# Substitutions in an antibody Fv against a glyoxalase-domain protein

The target is a glyoxalase/fosfomycin resistance/dioxygenase domain-containing protein from Bacteroidota, possibly a single domain of it: MGFKLNPGNNVYIMLQPDTRKETKQLFDALAKGGVVEQDLQDMFWGDYYGSCKDKFGVQWMFNCTEKK

The starting Fv, with heavy (H:) and light (L:) chains each numbered sequentially: VH: EVQLVESGGGLVQPGGSLRLSCAASGFSSLIIFMNWVRQAPGKGLEWVSYIDSIGGRTYYADSVKGRFTISRDNAKNSLYLQMNSLRAEDTAVYYCARLEYDPPNGGITAHWGQGTLVTVSS VL: DIQLTQSPSSLSASVGDRVTITCQASQDIGSLLNWYQQKPGKAPKLLIYDASKLQTGVPSRFSGSGSGTDFTFTISSLQPEDIATYYCQQMSSDRTVTFGGGTKVEIK

Here is the predicted structure of the unmutated complex.
């Protein structure tokens, strides 16, 4: 069974991996063939965050609380 | 457009309790930080607490830890501050402030209510 | 806790003057500093975020700069409607929030 999202720009699936390493690995895998919207970086709210659109048009955001 | 309206302020005796509400209208962002910020008469801004939309995580200034509890009701689009064991130094105008991060546009916006006065006095 | 020290605590300037306000953090906060304007009897309004980024709808005469511990807020040409108290504010990686003591700007 396939999962489909509406193609707007206001719906994201959020992933919250426990580590920065896992966050990076998943982010890079999902962004492959897609578009990086925000590079993974430390944000003003203290978390390691990034967003991308995968090759199928699904919008993803990642927020990881592990500090450097 | 987001509009914020605080309510629940008033006069209360030391040791008393009060619950502040902040009703929001409108929706504009996927990542939201809902804050309470207070300002004592003639003084500067002092952050009290926030709750995020990421996991509902709550954070408090040391001056209010253990006495104040922030919460939200997403169905009502509302923010609350339960204030217990109130002290004279808690006298202030309490503002609700909503900080929004918009991933598609990469921008930050902030919305503030008009404030509600809390007076703690015998 | 991260402390923010604003200077000066107050200033008077003429319409058209360049106004400069500084904010010093007690430890390195990168660019995680915001600037707010509060007019008498009103709620604060965000002007600058992430040290230097102008909030939508804010006039271009307002600007911010700095990183680490030393930050500057500038009004390039003071206008009568800019009479207010200005606050720096940080939101640290420990999820605490701190405001500076404020700078009251008046027209002389």
């Amino acid at each position: 069974m396939g999962f489909k999202l509406n193609p707007g720009n206001n719906v994201y699936i959020m992933l919250q991996p426990d580590t920065r390493k896992e966050t990076k690995q998943l982010f890079d895998a999902l962004a492959k063939g897609g578009v990086v919207e925000q590079d993974l970086q430390d944000m003003f709210w203290g978390d390691y965050y990034g967003s991308c659109k995968d090759k199928f048009g699904v919008q993803w955001m990642f927020n990881c609380t592990e500090k450097k | 457009e987001v509009q914020l309206v605080e309510s629940g302020g008033g006069l209360v005796q030391p040791g008393g309790s009060l619950r502040l509400s902040c009703a929001a209208s409108g929706f504009s962002s996927l990542i939201i930080f809902m804050n309470w910020v207070r300002q004592a008469p003639g003084k500067g801004l002092e952050w009290v607490s926030y709750i995020d939309s990421i996991g509902g995580r709550t954070y408090y200034a040391d001056s209010v830890k253990g006495r104040f509890t922030i919460s939200r009701d997403n169905a009502k689009n509302s923010l609350y501050l339960q204030m217990n064991s109130l002290r004279a130094e808690d006298t202030a105008v309490y503002y609700c402030a909503r900080l929004e991060y918009d991933p598609p546009n990469g921008g930050i916006t902030a919305h503030w209510g008009q404030g509600t006065l809390v007076t703690v006095s015998s | 806790d991260i402390q923010l020290t604003q200077s000066p605590s107050s200033l008077s300037a003429s319409v058209g003057d360049r106004v400069t306000i500084t904010c010093q953090a007690s430890q390195d906060i990168g660019s995680l500093l915001n600037w707010y304007q509060q007019k008498p009897g009103k709620a604060p309004k965000l002007l600058i975020y992430d040290a230097s980024k102008l909030q939508t709808g804010v006039p271009s005469r307002f600007s911010g700069s700095g990183s680490g511990t030393d930050f500057t807020f500038t009004i390039s040409s003071l206008q009568p409607e800019d009479i207010a108290t200005y606050y720096c504010q940080q939101m640290s990686s420990d999820r605490t929030v701190t405001f500076g003591g404020g700078t009251k700007v008046e027209i002389k």

All structures here are predictions, and effects on binding are computed from them rather than measured.

## Leucine for H:Gly55, phenylalanine for H:Tyr101

The first mutant has leucine in place of H:Gly55, which makes no steady contact, and phenylalanine in place of H:Tyr101, which hydrogen-bonds to the target's Gln38 and lies against Met43, Phe44, Trp45 and Tyr49.

Computed binding goes up, and both substitutions are carried forward. H:Leu55 grazes the target's Gln16 and Thr65, while H:Phe101 keeps Met43, Trp45 and Tyr49. A nonpolar ring may suit this hydrophobic patch, but either substitution could be responsible.

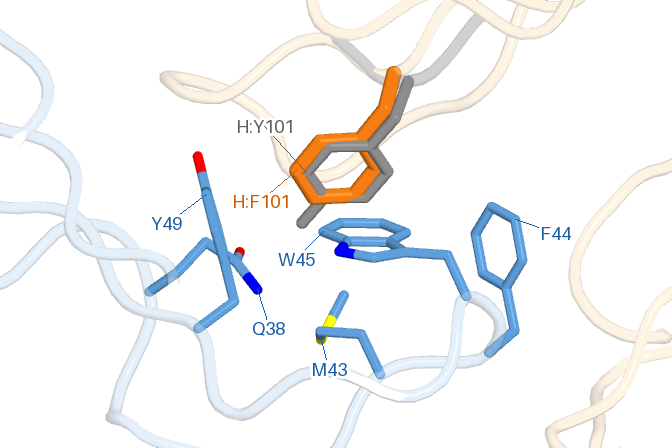
Phenylalanine (orange) replacing H:Tyr101 (gray), with the target's Gln38, Met43, Phe44, Trp45 and Tyr49 (blue). Throughout, dashed lines are the polar contacts of just the one model drawn; a bond that most other predictions lack is treated as absent in the text.

## Proline for H:Ser29

Proline goes in place of H:Ser29, which hydrogen-bonds to the target's Asn10 backbone. Computed binding hardly moves, so serine stays. The bond disappears, but H:Leu30 settles against the target's Tyr12 and Met61, perhaps compensating.

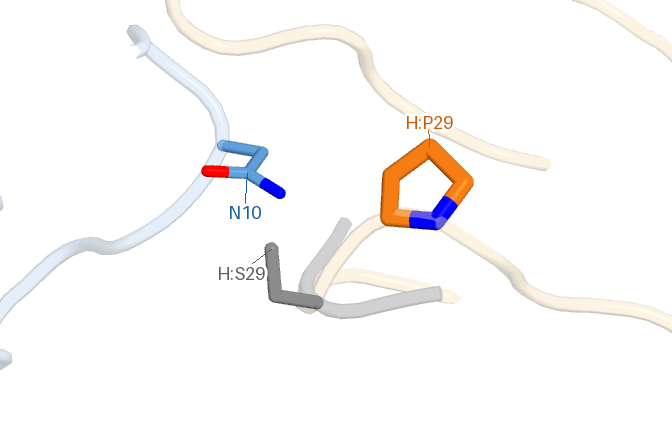
Proline replacing H:Ser29, with the target's Asn10.

## Threonine for H:Ile54

In CDR-H2, H:Ile54 packs against the target's Met14, Trp45 and Asn63. With threonine in its place, computed binding goes down. Threonine only brushes Met14, and although H:Leu30 gains Met61, the smaller, polar side chain probably fits this site less well. Isoleucine stays.

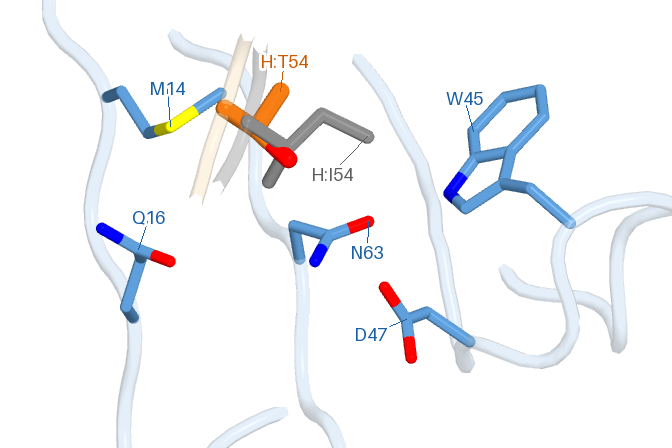
Threonine replacing H:Ile54, near the target's Met14, Trp45 and Asn63.

## Histidine for H:Arg57

Next comes histidine in place of H:Arg57, which forms a salt bridge with the target's Asp47. Computed binding drops, and arginine is retained. Histidine makes no lasting contact, probably because it is shorter and mostly uncharged.

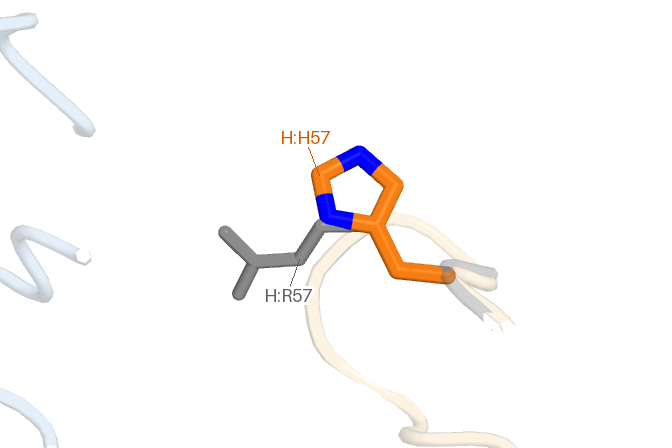
Histidine replacing H:Arg57 in superimposed models, with no target residue close enough to draw.

## Lysine for L:Arg95

L:Arg95 hydrogen-bonds to the backbone of the target's Trp45 and Gly46, near the like-charged Lys67. Lysine in its place leaves computed binding about level and is not adopted. It rests against Trp45 and Gly46 and forms a salt bridge with Asp47, still near Lys67, apparently an even trade.

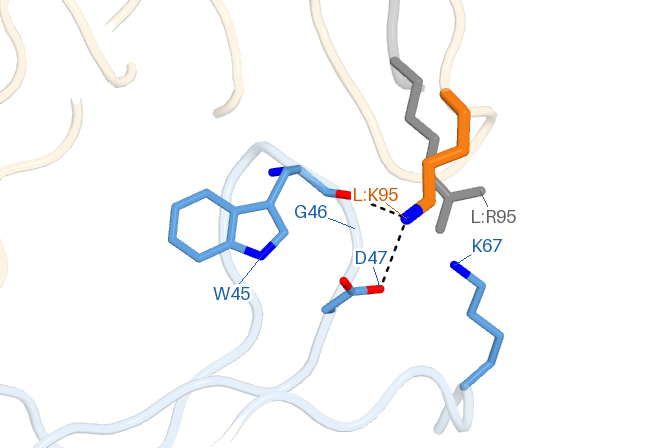
Lysine replacing L:Arg95, with the target's Trp45, Gly46, Asp47 and Lys67.

## Serine for H:Ile54

This mutant has serine in place of H:Ile54, the residue lying against the target's Met14, Trp45 and Asn63. Computed binding goes down sharply, and isoleucine remains. The complex cannot be modelled with confidence, so there are no new contacts to read. Serine presumably offers even less nonpolar surface than threonine does.

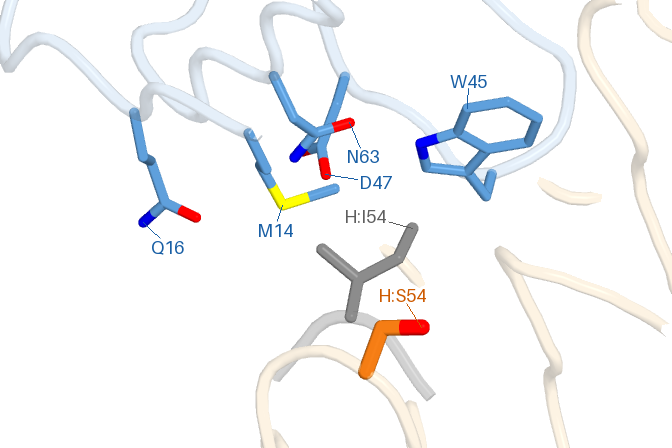
Serine replacing H:Ile54, with the target's Met14, Trp45 and Asn63.

## Isoleucine for H:Phe33, lysine for H:Asn105

Isoleucine in place of H:Phe33, which contacts the target's Phe44 and Trp45, is paired with lysine in place of H:Asn105, which skims Gln38.

Computed binding is essentially unchanged, and neither is kept. H:Ile33 holds both aromatic partners, while H:Lys105 has no steady partner. Nearby, H:Phe101 gains the target's Phe44 and H:Ile31 loses Met61. An aliphatic side chain may suffice at H:33, though the two substitutions could offset each other.

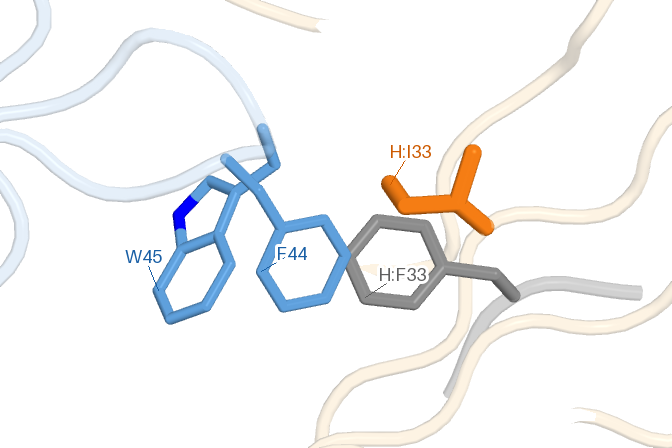
Isoleucine replacing H:Phe33, with the target's Phe44 and Trp45.

## Asparagine for H:Ile108

H:Ile108, in CDR-H3, sits against the target's Phe44. Asparagine in its place sends computed binding down, so isoleucine stays. The Phe44 contact is lost, and H:Pro103 comes away from the target's Tyr12. A polar amide is likely a poor partner for the phenyl ring, and the loop may shift as well.

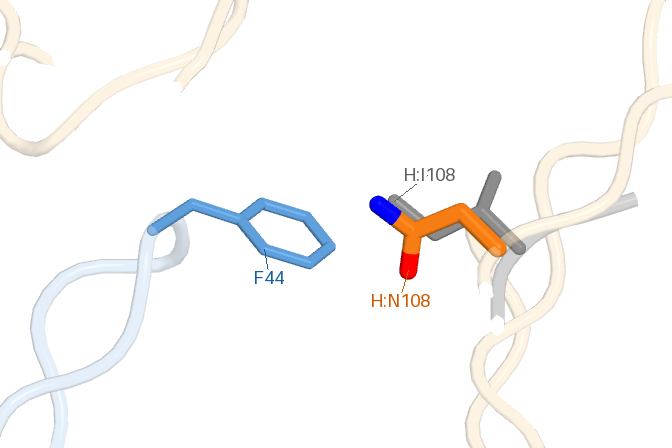
Asparagine replacing H:Ile108, with the target's Phe44.

## Tyrosine for H:Phe33, asparagine for L:Ser93

Here tyrosine goes in place of H:Phe33, against the target's Phe44 and Trp45, and asparagine in place of L:Ser93, which just reaches Phe44.

Computed binding falls, and the pair is set aside. H:Tyr33 packs against the target's Trp45 and hydrogen-bonds to it, while L:Asn93 grazes Lys67. Both have let go of Phe44, a plausible cause, though the loss cannot be assigned to either alone.

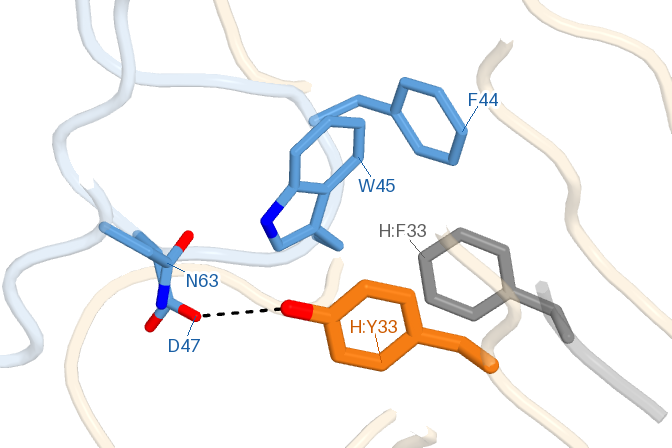
Tyrosine replacing H:Phe33, with the target's Phe44, Trp45, Asp47 and Asn63.

## Tyrosine for H:Asp102

H:Asp102 has no steady partner on the target. With tyrosine in its place, computed binding goes up, making this the best design so far. H:Tyr102 hydrogen-bonds to the target's Asn9, and the H:Pro103 backbone gains a hydrogen bond to Ser51. The longer side chain probably reaches a partner that aspartate cannot, and may help seat CDR-H3.

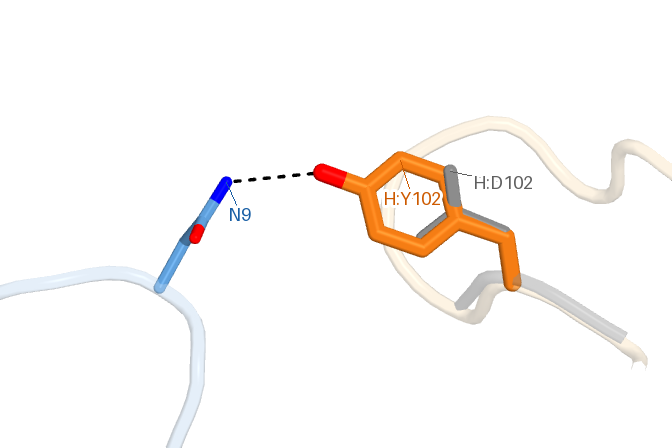
Tyrosine replacing H:Asp102, with the target's Asn9.

## Leucine for H:Ile54

Leucine goes in place of H:Ile54, which now contacts the target's Trp45 and Asn63. Down goes computed binding, and isoleucine is kept. Leucine touches both residues plus Met14, while H:Ile31 loses Met14. The contacts do not clearly explain the drop, but alongside threonine and serine it suggests that this site needs isoleucine's shape as well as its hydrophobic bulk.

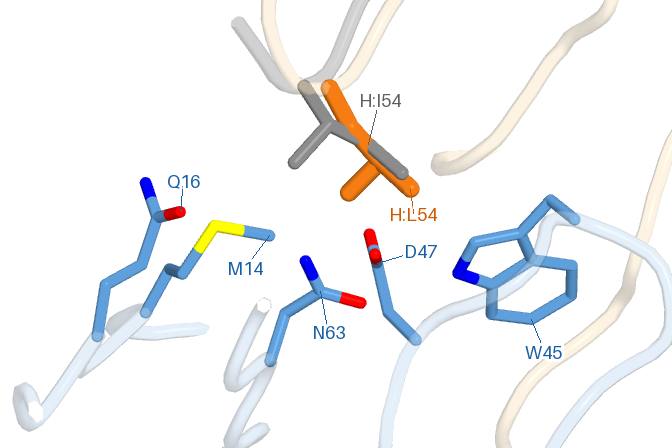
Leucine replacing H:Ile54, with the target's Met14, Trp45 and Asn63.

## Valine for L:Gly30

In CDR-L1, valine goes in place of L:Gly30, which makes no steady target contact. Computed binding stays about the same, and glycine remains. Valine finds no partner either, so the position probably lies outside the interface.

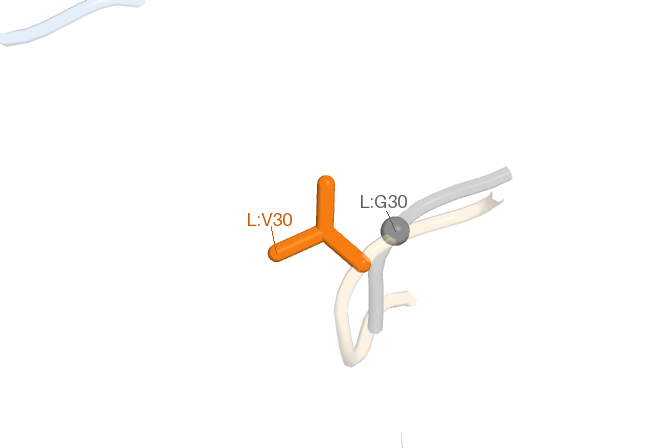
Valine replacing L:Gly30, with no target residue close enough to draw.

## Glycine for H:Leu30

H:Leu30 touches the target's Tyr12 and Met61 in some earlier models, but has no steady contact in the best design so far. Glycine in its place makes little difference to computed binding and is not kept. It has no partner, while H:Ser29 meets the target's Asn10 and the H:Pro103 backbone hydrogen-bonds to Gln38. The leucine side chain seems dispensable.

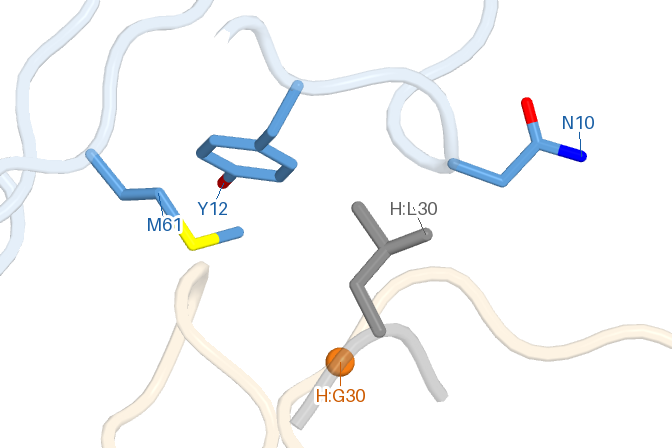
Glycine replacing H:Leu30, with the target's Asn10, Tyr12 and Met61.

## Proline for H:Ser29, alongside H:Tyr102

Proline again goes in place of H:Ser29, which in this background has no stable target contact. Computed binding holds steady, and serine stays. Proline is also unengaged, and the two mutants together suggest that little depends on this side chain.

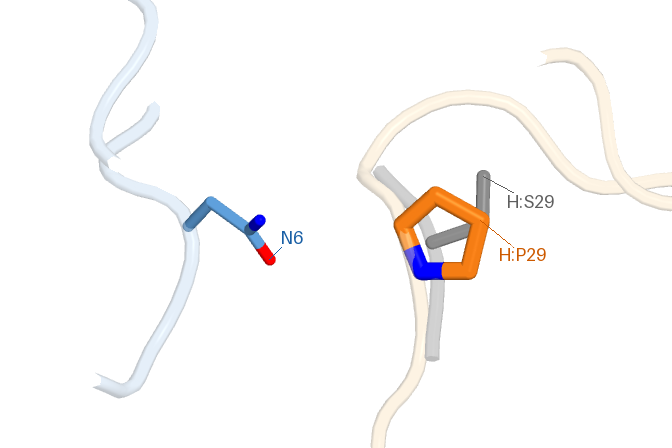
Proline replacing H:Ser29, with the target's Asn6.

## Phenylalanine for L:Leu33

L:Leu33 makes no steady contact with the target. Phenylalanine in its place raises computed binding, and this mutant becomes the best design so far. The ring does not engage the target either, so the contacts leave the gain unexplained. It might act indirectly by positioning its neighbor L:Leu32, which lies against the target's Phe44.

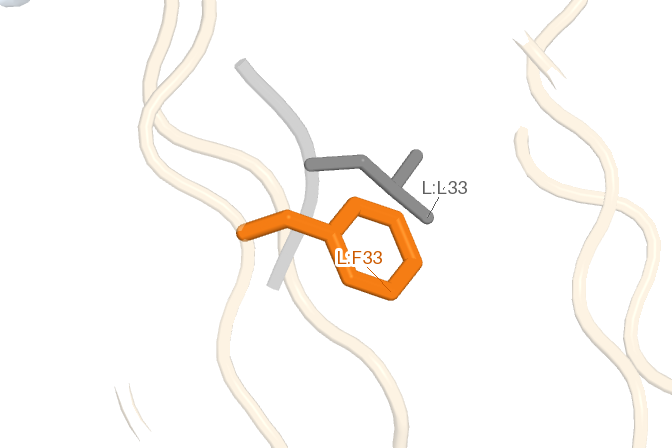
Phenylalanine replacing L:Leu33, with no target residue close enough to draw.

## Valine for H:Ile31, histidine for H:Pro103

This mutant has valine in place of H:Ile31, which contacts the target's Tyr49 and Met61, and histidine in place of H:Pro103, which rests on Tyr12 and hydrogen-bonds through its backbone to Ser51.

Computed binding goes down steeply, no reliable complex emerges, and neither is kept. Valine may fall short of its partners, or losing proline may loosen CDR-H3, but the two effects cannot be separated.

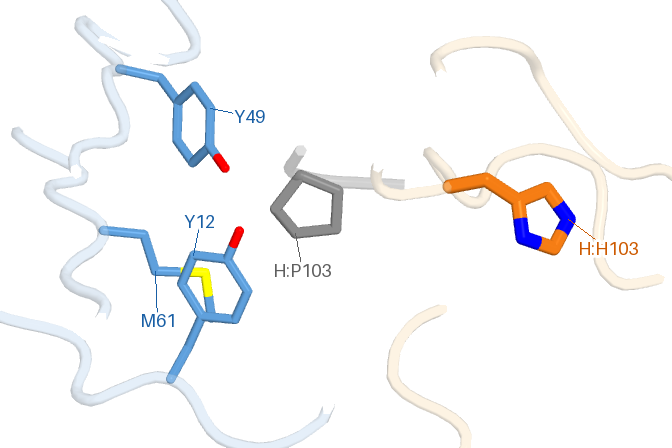
Histidine replacing H:Pro103 in superimposed models, with the target's Tyr12, Tyr49 and Met61.

## What this target wants from a binder

The best design overall carries H:Leu55, H:Phe101, H:Tyr102 and L:Phe33. Its interface is confidently modelled, and its computed binding is far above that of the starting Fv.

Its sequence is: VH: EVQLVESGGGLVQPGGSLRLSCAASGFSSLIIFMNWVRQAPGKGLEWVSYIDSILGRTYYADSVKGRFTISRDNAKNSLYLQMNSLRAEDTAVYYCARLEFYPPNGGITAHWGQGTLVTVSS VL: DIQLTQSPSSLSASVGDRVTITCQASQDIGSLFNWYQQKPGKAPKLLIYDASKLQTGVPSRFSGSGSGTDFTFTISSLQPEDIATYYCQQMSSDRTVTFGGGTKVEIK

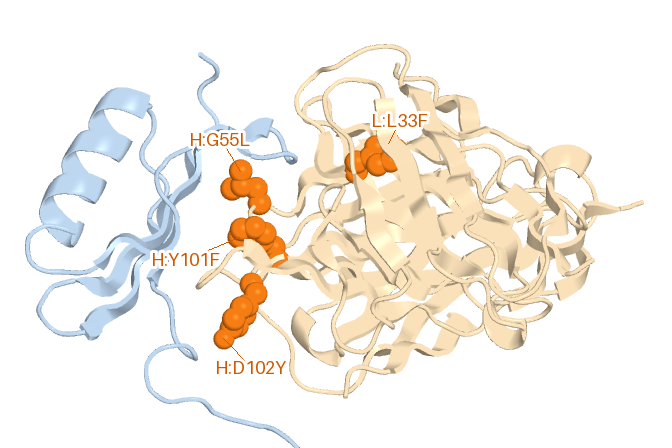
The final complex, with the target pale blue, the binder pale orange and the substituted side chains as orange spheres.

The predictions favor nonpolar side chains around the target's Phe44 and Trp45. H:Phe33, H:Leu99, H:Ile108, L:Leu32 and L:Met91 surround Phe44, while H:Phe101 lies against Met43, Trp45 and Tyr49, and H:Ile31 against Tyr49 and Met61. At H:54, beside the target's Met14, Trp45 and Asn63, isoleucine does better than every alternative tried.

Around this core, they favor arginine at H:57 for the target's Asp47, either arginine or lysine at L:95, and tyrosine at H:102 for Asn9. H:Pro103 and H:Pro104 cover the target's Tyr12. Phenylalanine is preferred at L:33 despite making no steady contact, while H:29, H:30 and L:30 tolerate the substitutions tried.

The predictions argue against small or polar residues at H:54, a polar one at H:108, giving up the H:Arg57 salt bridge, and replacing H:Ile31 and H:Pro103 together.